Biochemist: This site on acetate kinase from Neisseriales mixes exposed hydrophobic side chains with acidic and basic ones. How does a helical minibinder cover the former while satisfying the charges?

The target: MVVCHLGSGASACAIESGKSVASSMGFSAVDGLMMGSRPGYIDPEVILYWQEHEGMGVKDVRRELYKNSGLLGVSGVSADMRELLASDLPEAREAVELFCYRAAREAASLAAAMRGLDGLVFTAGIGEHSAEVRARILQQLSWLGFDLDHAANLAHARRLTAAGSRLPAYVLPTDEEGEMARQAARLL

The starting binder, our first template: HISKSELEELVELAQLIRFGDVDGVRDFKEDYPEFEHVQIVANAYLNSGGNIEVARIALRSVLKDYL

Predicted structure:
């Protein structure tokens, strides 16, 4: 199973055979998702370009990566997915598309790491409450056998896929505050 | 207890401390005067002269109800 935690911070992880989270392989492979103000994966040559050709110091680079990237950096207008989904601006549309594209790519990358995929789980604020983001991600992965039940998706049902779908997708609630606290503690 | 907004900033503060960015922690502390737990952890780090172990203890103390 791939779990997509799509909140103000975003991550994905692989869960194999009922053993949760104890696999270093699953969690250590997941630092590539786009976030509200942080880019996720970035080509390291961009860092060199900023320092060498734009004259940016380390503090300027850090500020750009942490505060001016991600949904905010791409859209130029907001780090908030709800605002971007409501916007008519082309840049907001591009930010949403890139977010969904990267999430789908990371899910496929984790499926390769597991040598297969049994399904997909959406959690956290965006994952639990944005039917549109879930639909876009699952549409990108339809070739894997996800058959979205659009009514179930709009209703935020636990199971998002039709009964005949080759792969199931789910929404599961999470303790987002508790998970953020555990993440902070793990970093130190 | 701790708002979702403050928890998000505690994650970022932990990253700054992990990388030993003393100036970044100082700037971050000034940006969030309203976040009581951010202030506690940042001050523990700064007042100890950038001691990560002191900051870790402070962070785990403010988060104990979640851990």
């Amino acid at each position: 199973m791939v779990v997509c935690h799509l909140g103000s911070g975003a991550s994905a992880c692989a869960i194999e055979s009922g053993k949760s989270v104890a696999s270093s392989m699953g969690f250590s492979a997941v630092d590539g998702l786009m976030m509200g103000s942080r880019p996720g994966y970035i080509d390291p040559e961009v860092i060199l370009y900023w320092q060498e050709h734009e004259g940016m110091g380390v503090k300027d680079v850090r500020r750009e990566l942490y505060k001016n990237s991600g949904l905010l950096g791409v859209s130029g207008v907001s780090a908030d997915m709800r605002e971007l989904l409501a916007s008519d601006l082309p840049e907001a549309r591009e930010a949403v598309e890139l977010f969904c594209y990267r999430a789908a790519r990371e899910a496929a990358s984790l499926a390769a790491a597991m040598r297969g995929l049994d399904g997909l789980v959406f959690t956290a604020g965006i994952g639990e409450h944005s039917a549109e983001v879930r639909a876009r991600i699952l549409q990108q992965l339809s070739w894997l056998g996800f058959d979205l039940d659009h009514a179930a998706n709009l209703a935020h049902a636990r199971r998002l896929t039709a009964a005949g779908s080759r792969l199931p997708a789910y929404v599961l609630p999470t303790d987002e505050e508790g998970e953020m606290a555990r993440q902070a503690a793990r970093l130190l | 207890h701790i708002s979702k907004s403050e928890l998000e900033e505690l994650v970022e503060l932990a990253q700054l401390i992990r990388f030993g960015d003393v100036d970044g922690v100082r700037d971050f502390k000034e940006d969030y005067p309203e976040f009581e737990h951010v202030q506690i952890v940042a001050n523990a780090y700064l007042n100890s002269g950038g001691n990560i172990e002191v900051a870790r203890i402070a962070l785990r103390s403010v988060l104990k109800d979640y851990l």

Structural biologist: Each variant is compared with the template, the best design so far. All structures and outcomes are computed predictions, untested by experiment.

Biochemist: Binder L63, in helix 4, rests on target A181. Is L63W a tighter or looser binder?

Structural biologist: Looser, by prediction. No reliable pose emerges; the indole may be too bulky to lie against the target helix.

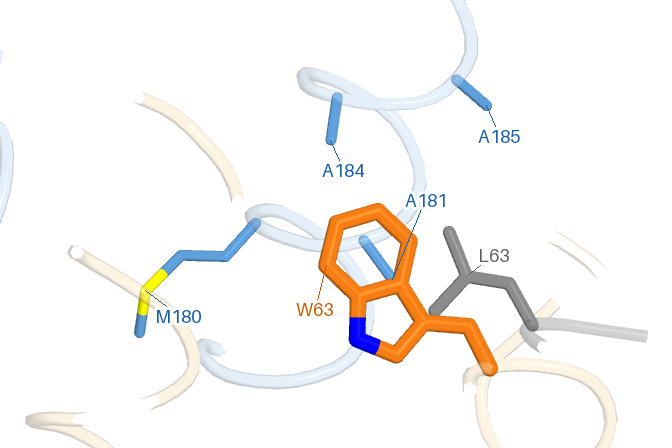
L63W near target A181 and A184, with the old side chain gray, the new one orange and target residues blue. Here and below, any dashes link polar atoms that lie close in one sampled model; the description keeps to bonds found in a majority of the models.

Biochemist: In helix 1, V11 contacts target M180, Q183 and A184, while Q15 grazes target Y66 and L187. Would V11I with Q15D be preferred?

Structural biologist: Yes, predicted binding is far better, so this becomes the template. I11 keeps valine's partners. D15 meets target S28 and hydrogen-bonds to target Y66 and the A29 backbone. Binder E8 also gains a salt bridge to target R38. Polar anchoring and fuller packing may both contribute.

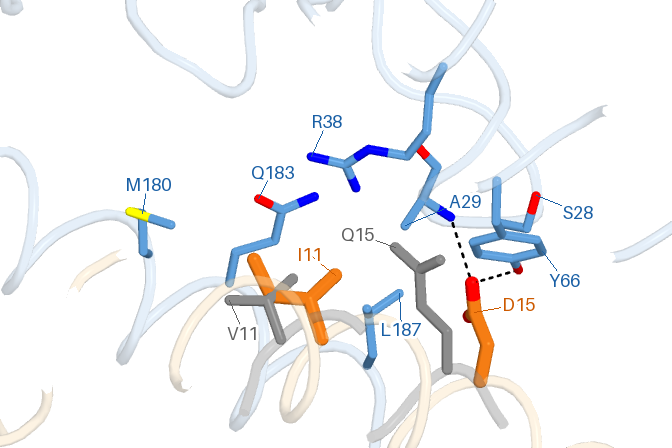
V11I and Q15D near target S28, A29, Y66 and M180.

Biochemist: Binder L7 lies against target E177, M180 and A181, and loop residue D21 pairs with target R62. Should I expect a boost from L7N with D21Y?

Structural biologist: No, expect a steep decline. There is no dependable pose, but sacrificing both hydrophobic cover and a charge pair is plausibly costly.

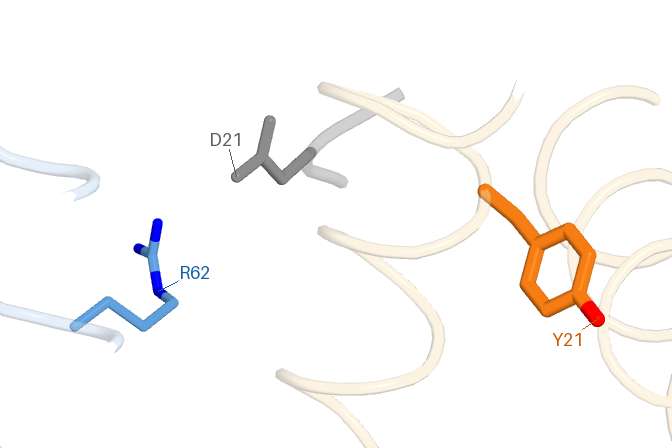
D21Y near target R62, overlaid on the template's pose.

Biochemist: Binder E8 contacts target R38 and M180, E9 pairs with target K67, and A14 touches target A184 and L187. True or false: E8L, E9S and A14Y together strengthen binding.

Structural biologist: False; predicted binding is much weaker, again without a trustworthy pose. Removing the acids or crowding position 14 could be responsible.

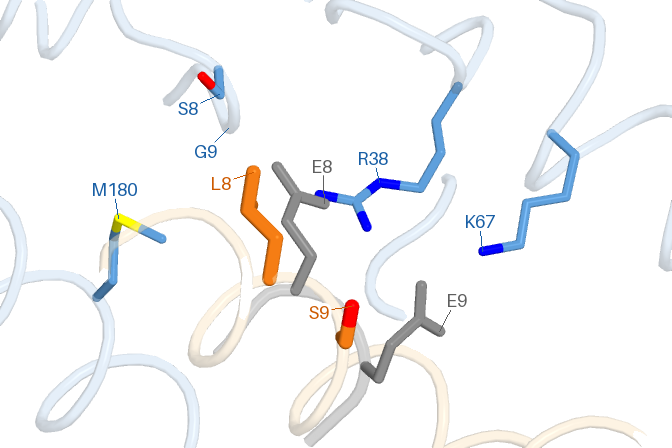
E8L and E9S near target R38, K67 and M180.

Biochemist: Binder I11 sits on target M180, Q183 and A184, and D21 bridges to target R62. Are I11L and D21L together stronger or weaker?

Structural biologist: Much weaker, as modelled. L11 leaves target M180 and reaches A29 and L187, while L21 only brushes target R62. Binder A14 and L59 lose target A184. Altered packing and the missing salt bridge are both suspects.

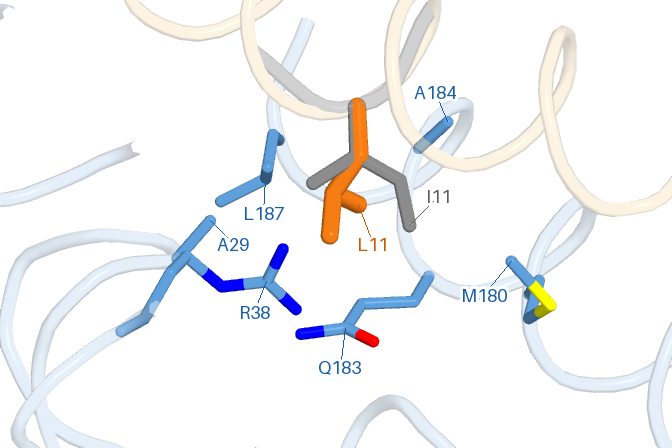
I11L near target A29, M180, A184 and L187.

Biochemist: Does I11V, at that same patch, reduce affinity when combined with F19Y? Binder F19 lies against target F27.

Structural biologist: Yes, predicted affinity drops sharply. V11 misses target M180, and binder E8 loses its bridge to target R38. Y19 still meets target F27. The smaller valine may underfill the patch, though the added hydroxyl could also matter.

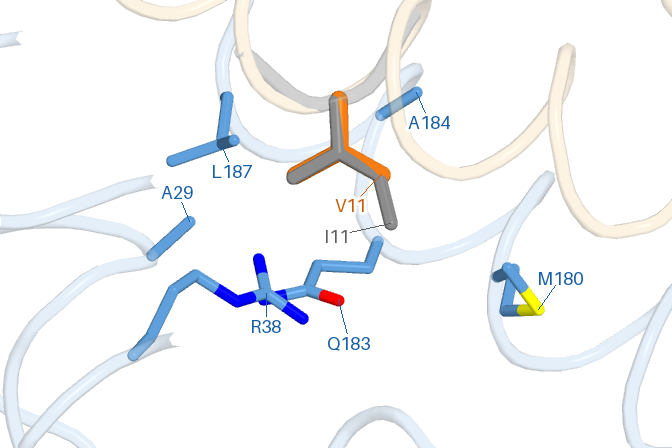
I11V near target M180, Q183 and A184.

Biochemist: Now F19Y, beside target F27, comes with Y32S. Binder Y32, in a loop, hydrogen-bonds to target K67. Tighter or looser?

Structural biologist: Far looser, by prediction. Y19 keeps its partner, but S32 makes no lasting contact. Both variants containing F19Y fare badly, which casts suspicion on the hydroxyl without isolating it.

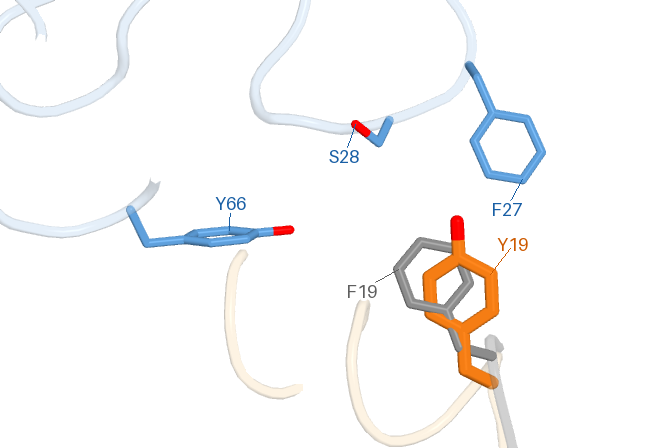
F19Y near target F27, S28 and Y66.

Biochemist: Binder E12 touches target Y66 and pairs with target K67. Would E12D be preferred?

Structural biologist: Yes, it is predicted to bind better and becomes the template. D12 keeps both partners and adds a salt bridge to target R38. The shorter side chain seems to place its carboxylate within reach of both basic groups.

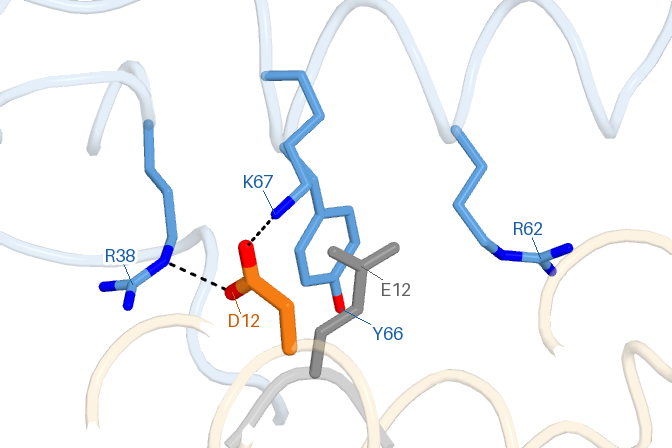
E12D near target R38, Y66 and K67.

Biochemist: Binder K4 pairs with target E176 and touches E177 and M180. R56, in helix 4, contacts target L188 and hydrogen-bonds to its backbone. Should K4T with R56K boost binding?

Structural biologist: No, expect little change, and the template stays. The salt bridge and hydrogen bond disappear, but T4 still touches target E177 and M180, and K56 keeps target L188. Those polar links may be worth little in competition with water.

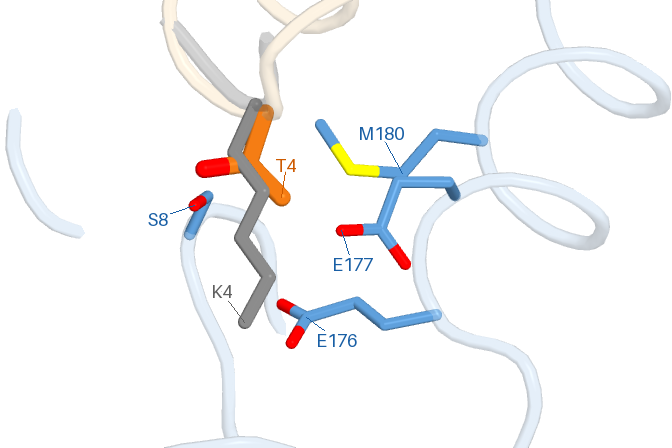
K4T near target E176, E177 and M180.

Biochemist: True or false: K4T alone, replacing the lysine paired with target E176, strengthens binding.

Structural biologist: False; predicted binding is essentially unchanged, so it isn't adopted. T4 again contacts target E177 and M180, and the salt bridge looks dispensable.

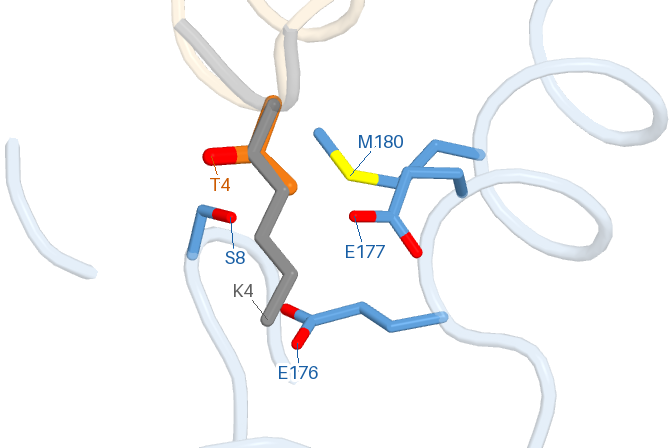
K4T alone near target E176, E177 and M180.

Biochemist: Binder E9 pairs with target K67. Is E9K stronger or weaker?

Structural biologist: Much weaker, in the prediction. K9 only skims target S37, and binder D12 also loses its bridge to target K67, although binder D31 gains one. A positive charge beside this basic patch probably disturbs the surrounding pairs.

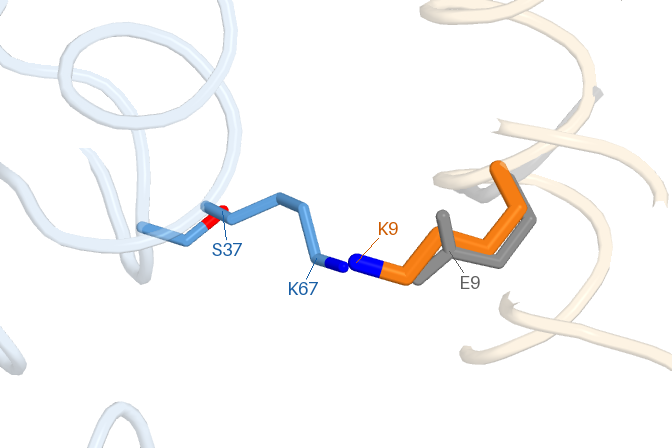
E9K near target S37 and K67.

Biochemist: Does combining K4T, E8S and F28L reduce affinity? K4 pairs with target E176, E8 touches target S8 and pairs with R38, and F28, in helix 2, grazes target K67.

Structural biologist: No, predicted affinity rises, and this variant becomes the template. Binder S8 hydrogen-bonds to target R38 through both side chain and backbone. T4 touches target E176, E177 and M180, while L28 remains marginal. Since K4T alone is neutral, E8S or F28L probably helps. Serine may suit a spot where binder D12 already offers target R38 a charge.

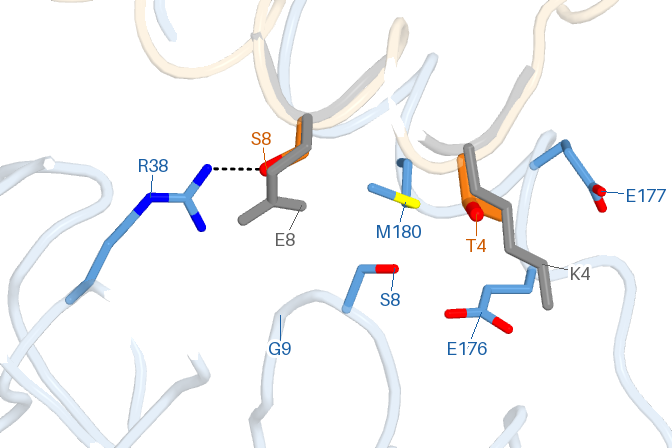
K4T and E8S near target R38, E176, E177 and M180.

Biochemist: Binder A14 rests on target A184. Is A14G tighter or looser?

Structural biologist: Looser, as computed. G14 merely grazes target L188, and binder D15 loses target L187. Glycine removes the packing methyl and probably destabilizes the helix too.

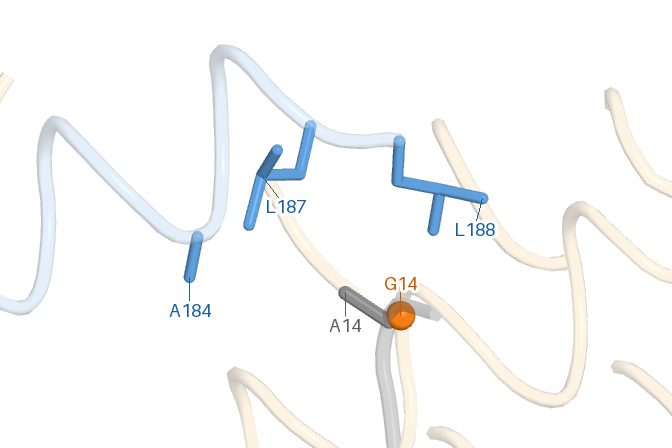
A14G near target A184, L187 and L188.

Biochemist: Binder L7 covers target E177, M180 and A181. R18 lies on target L187 and hydrogen-bonds to the target's F27 and L187 backbones. Would L7F with R18K be preferred?

Structural biologist: No, the template is predicted to bind better. F7 keeps leucine's partners, but K18 retains only the bond to target F27, and binder A14 loses target A184. Lysine may not span both backbones as arginine does, or the ring may displace the helix.

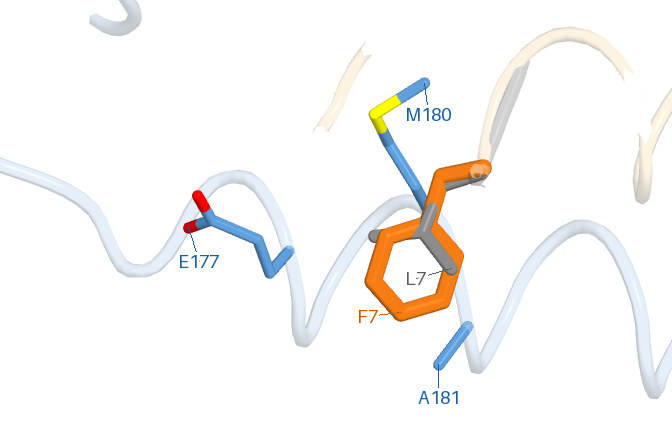
L7F near target E177, M180 and A181.

Biochemist: Binder E30, in helix 2, has no persistent target contact. Should I expect a boost from E30N?

Structural biologist: No, expect no change. N30 stays clear of the target too, which probably explains it. The template stands.

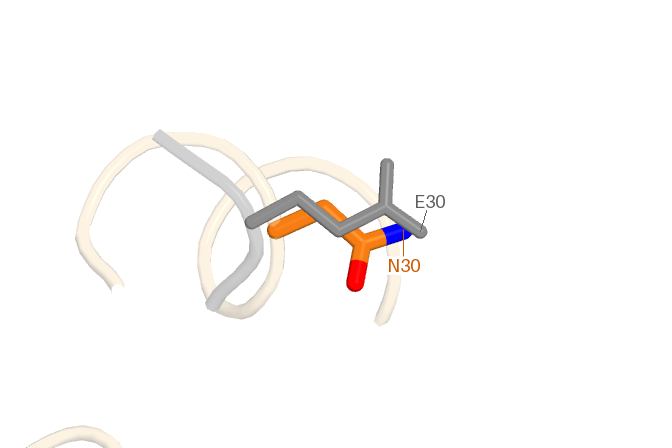
E30N, with no target residue close enough to draw.

Biochemist: True or false: L7N with A14V strengthens binding. L7 covers target E177, M180 and A181, and A14 touches target A184.

Structural biologist: False; modelled binding is far weaker. N7 hydrogen-bonds to the target's E177 backbone and keeps M180, but loses A181. V14 reaches target A184, L187 and L188, while binder D15 loses target L187. Lost hydrophobic cover or crowding by valine could outweigh the new contacts.

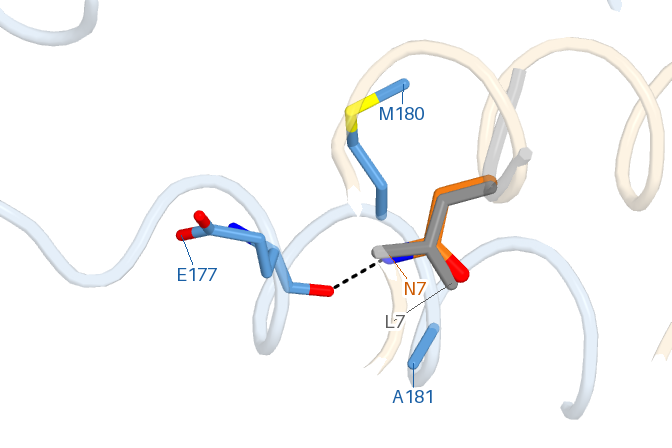
L7N near target E177, M180 and A181.

Biochemist: Which design is best overall?

Structural biologist: The one carrying K4T, E8S, V11I, E12D, Q15D and F28L. It is predicted to bind far better than the start, with a confidently modelled interface.

Its sequence: HISTSELSELIDLADLIRFGDVDGVRDLKEDYPEFEHVQIVANAYLNSGGNIEVARIALRSVLKDYL

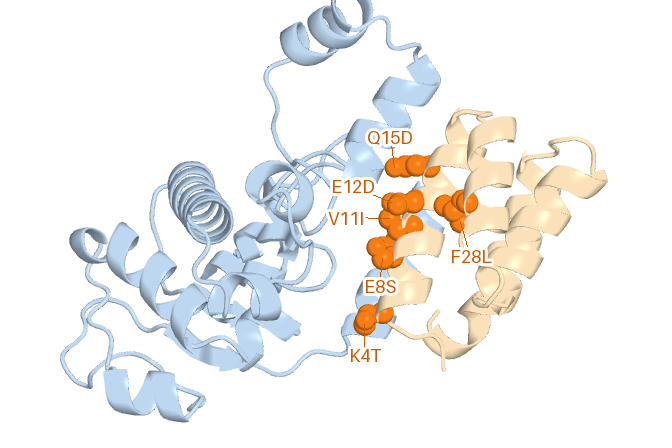
The final complex, with the target pale blue, the binder pale orange and side chains that differ from the start as orange spheres.

Biochemist: So what does this target want?

Structural biologist: The predictions favor a closely fitted hydrophobic stripe on binder helix 1: L7, I11 and a small A14, lying along the target helix from E177 to A184. Binder L63 supports it from helix 4.

Beside that stripe, they favor binder acids at 9, 12 and 21 facing target K67, R38 and R62, with aspartate preferred at 12. Binder D15, S8 and R18 supply hydrogen bonds, and F19 meets target F27, though these preferences rest on combined edits. Binder positions 4, 30 and 56 tolerate the changes tried.

The clearest things to avoid in the binder are lysine at 9, glycine at 14 and tryptophan at 63. Asparagine at 7, larger residues at 14, tyrosine at 19 and uncharged residues at 21 also look unfavorable, but appear only alongside other edits.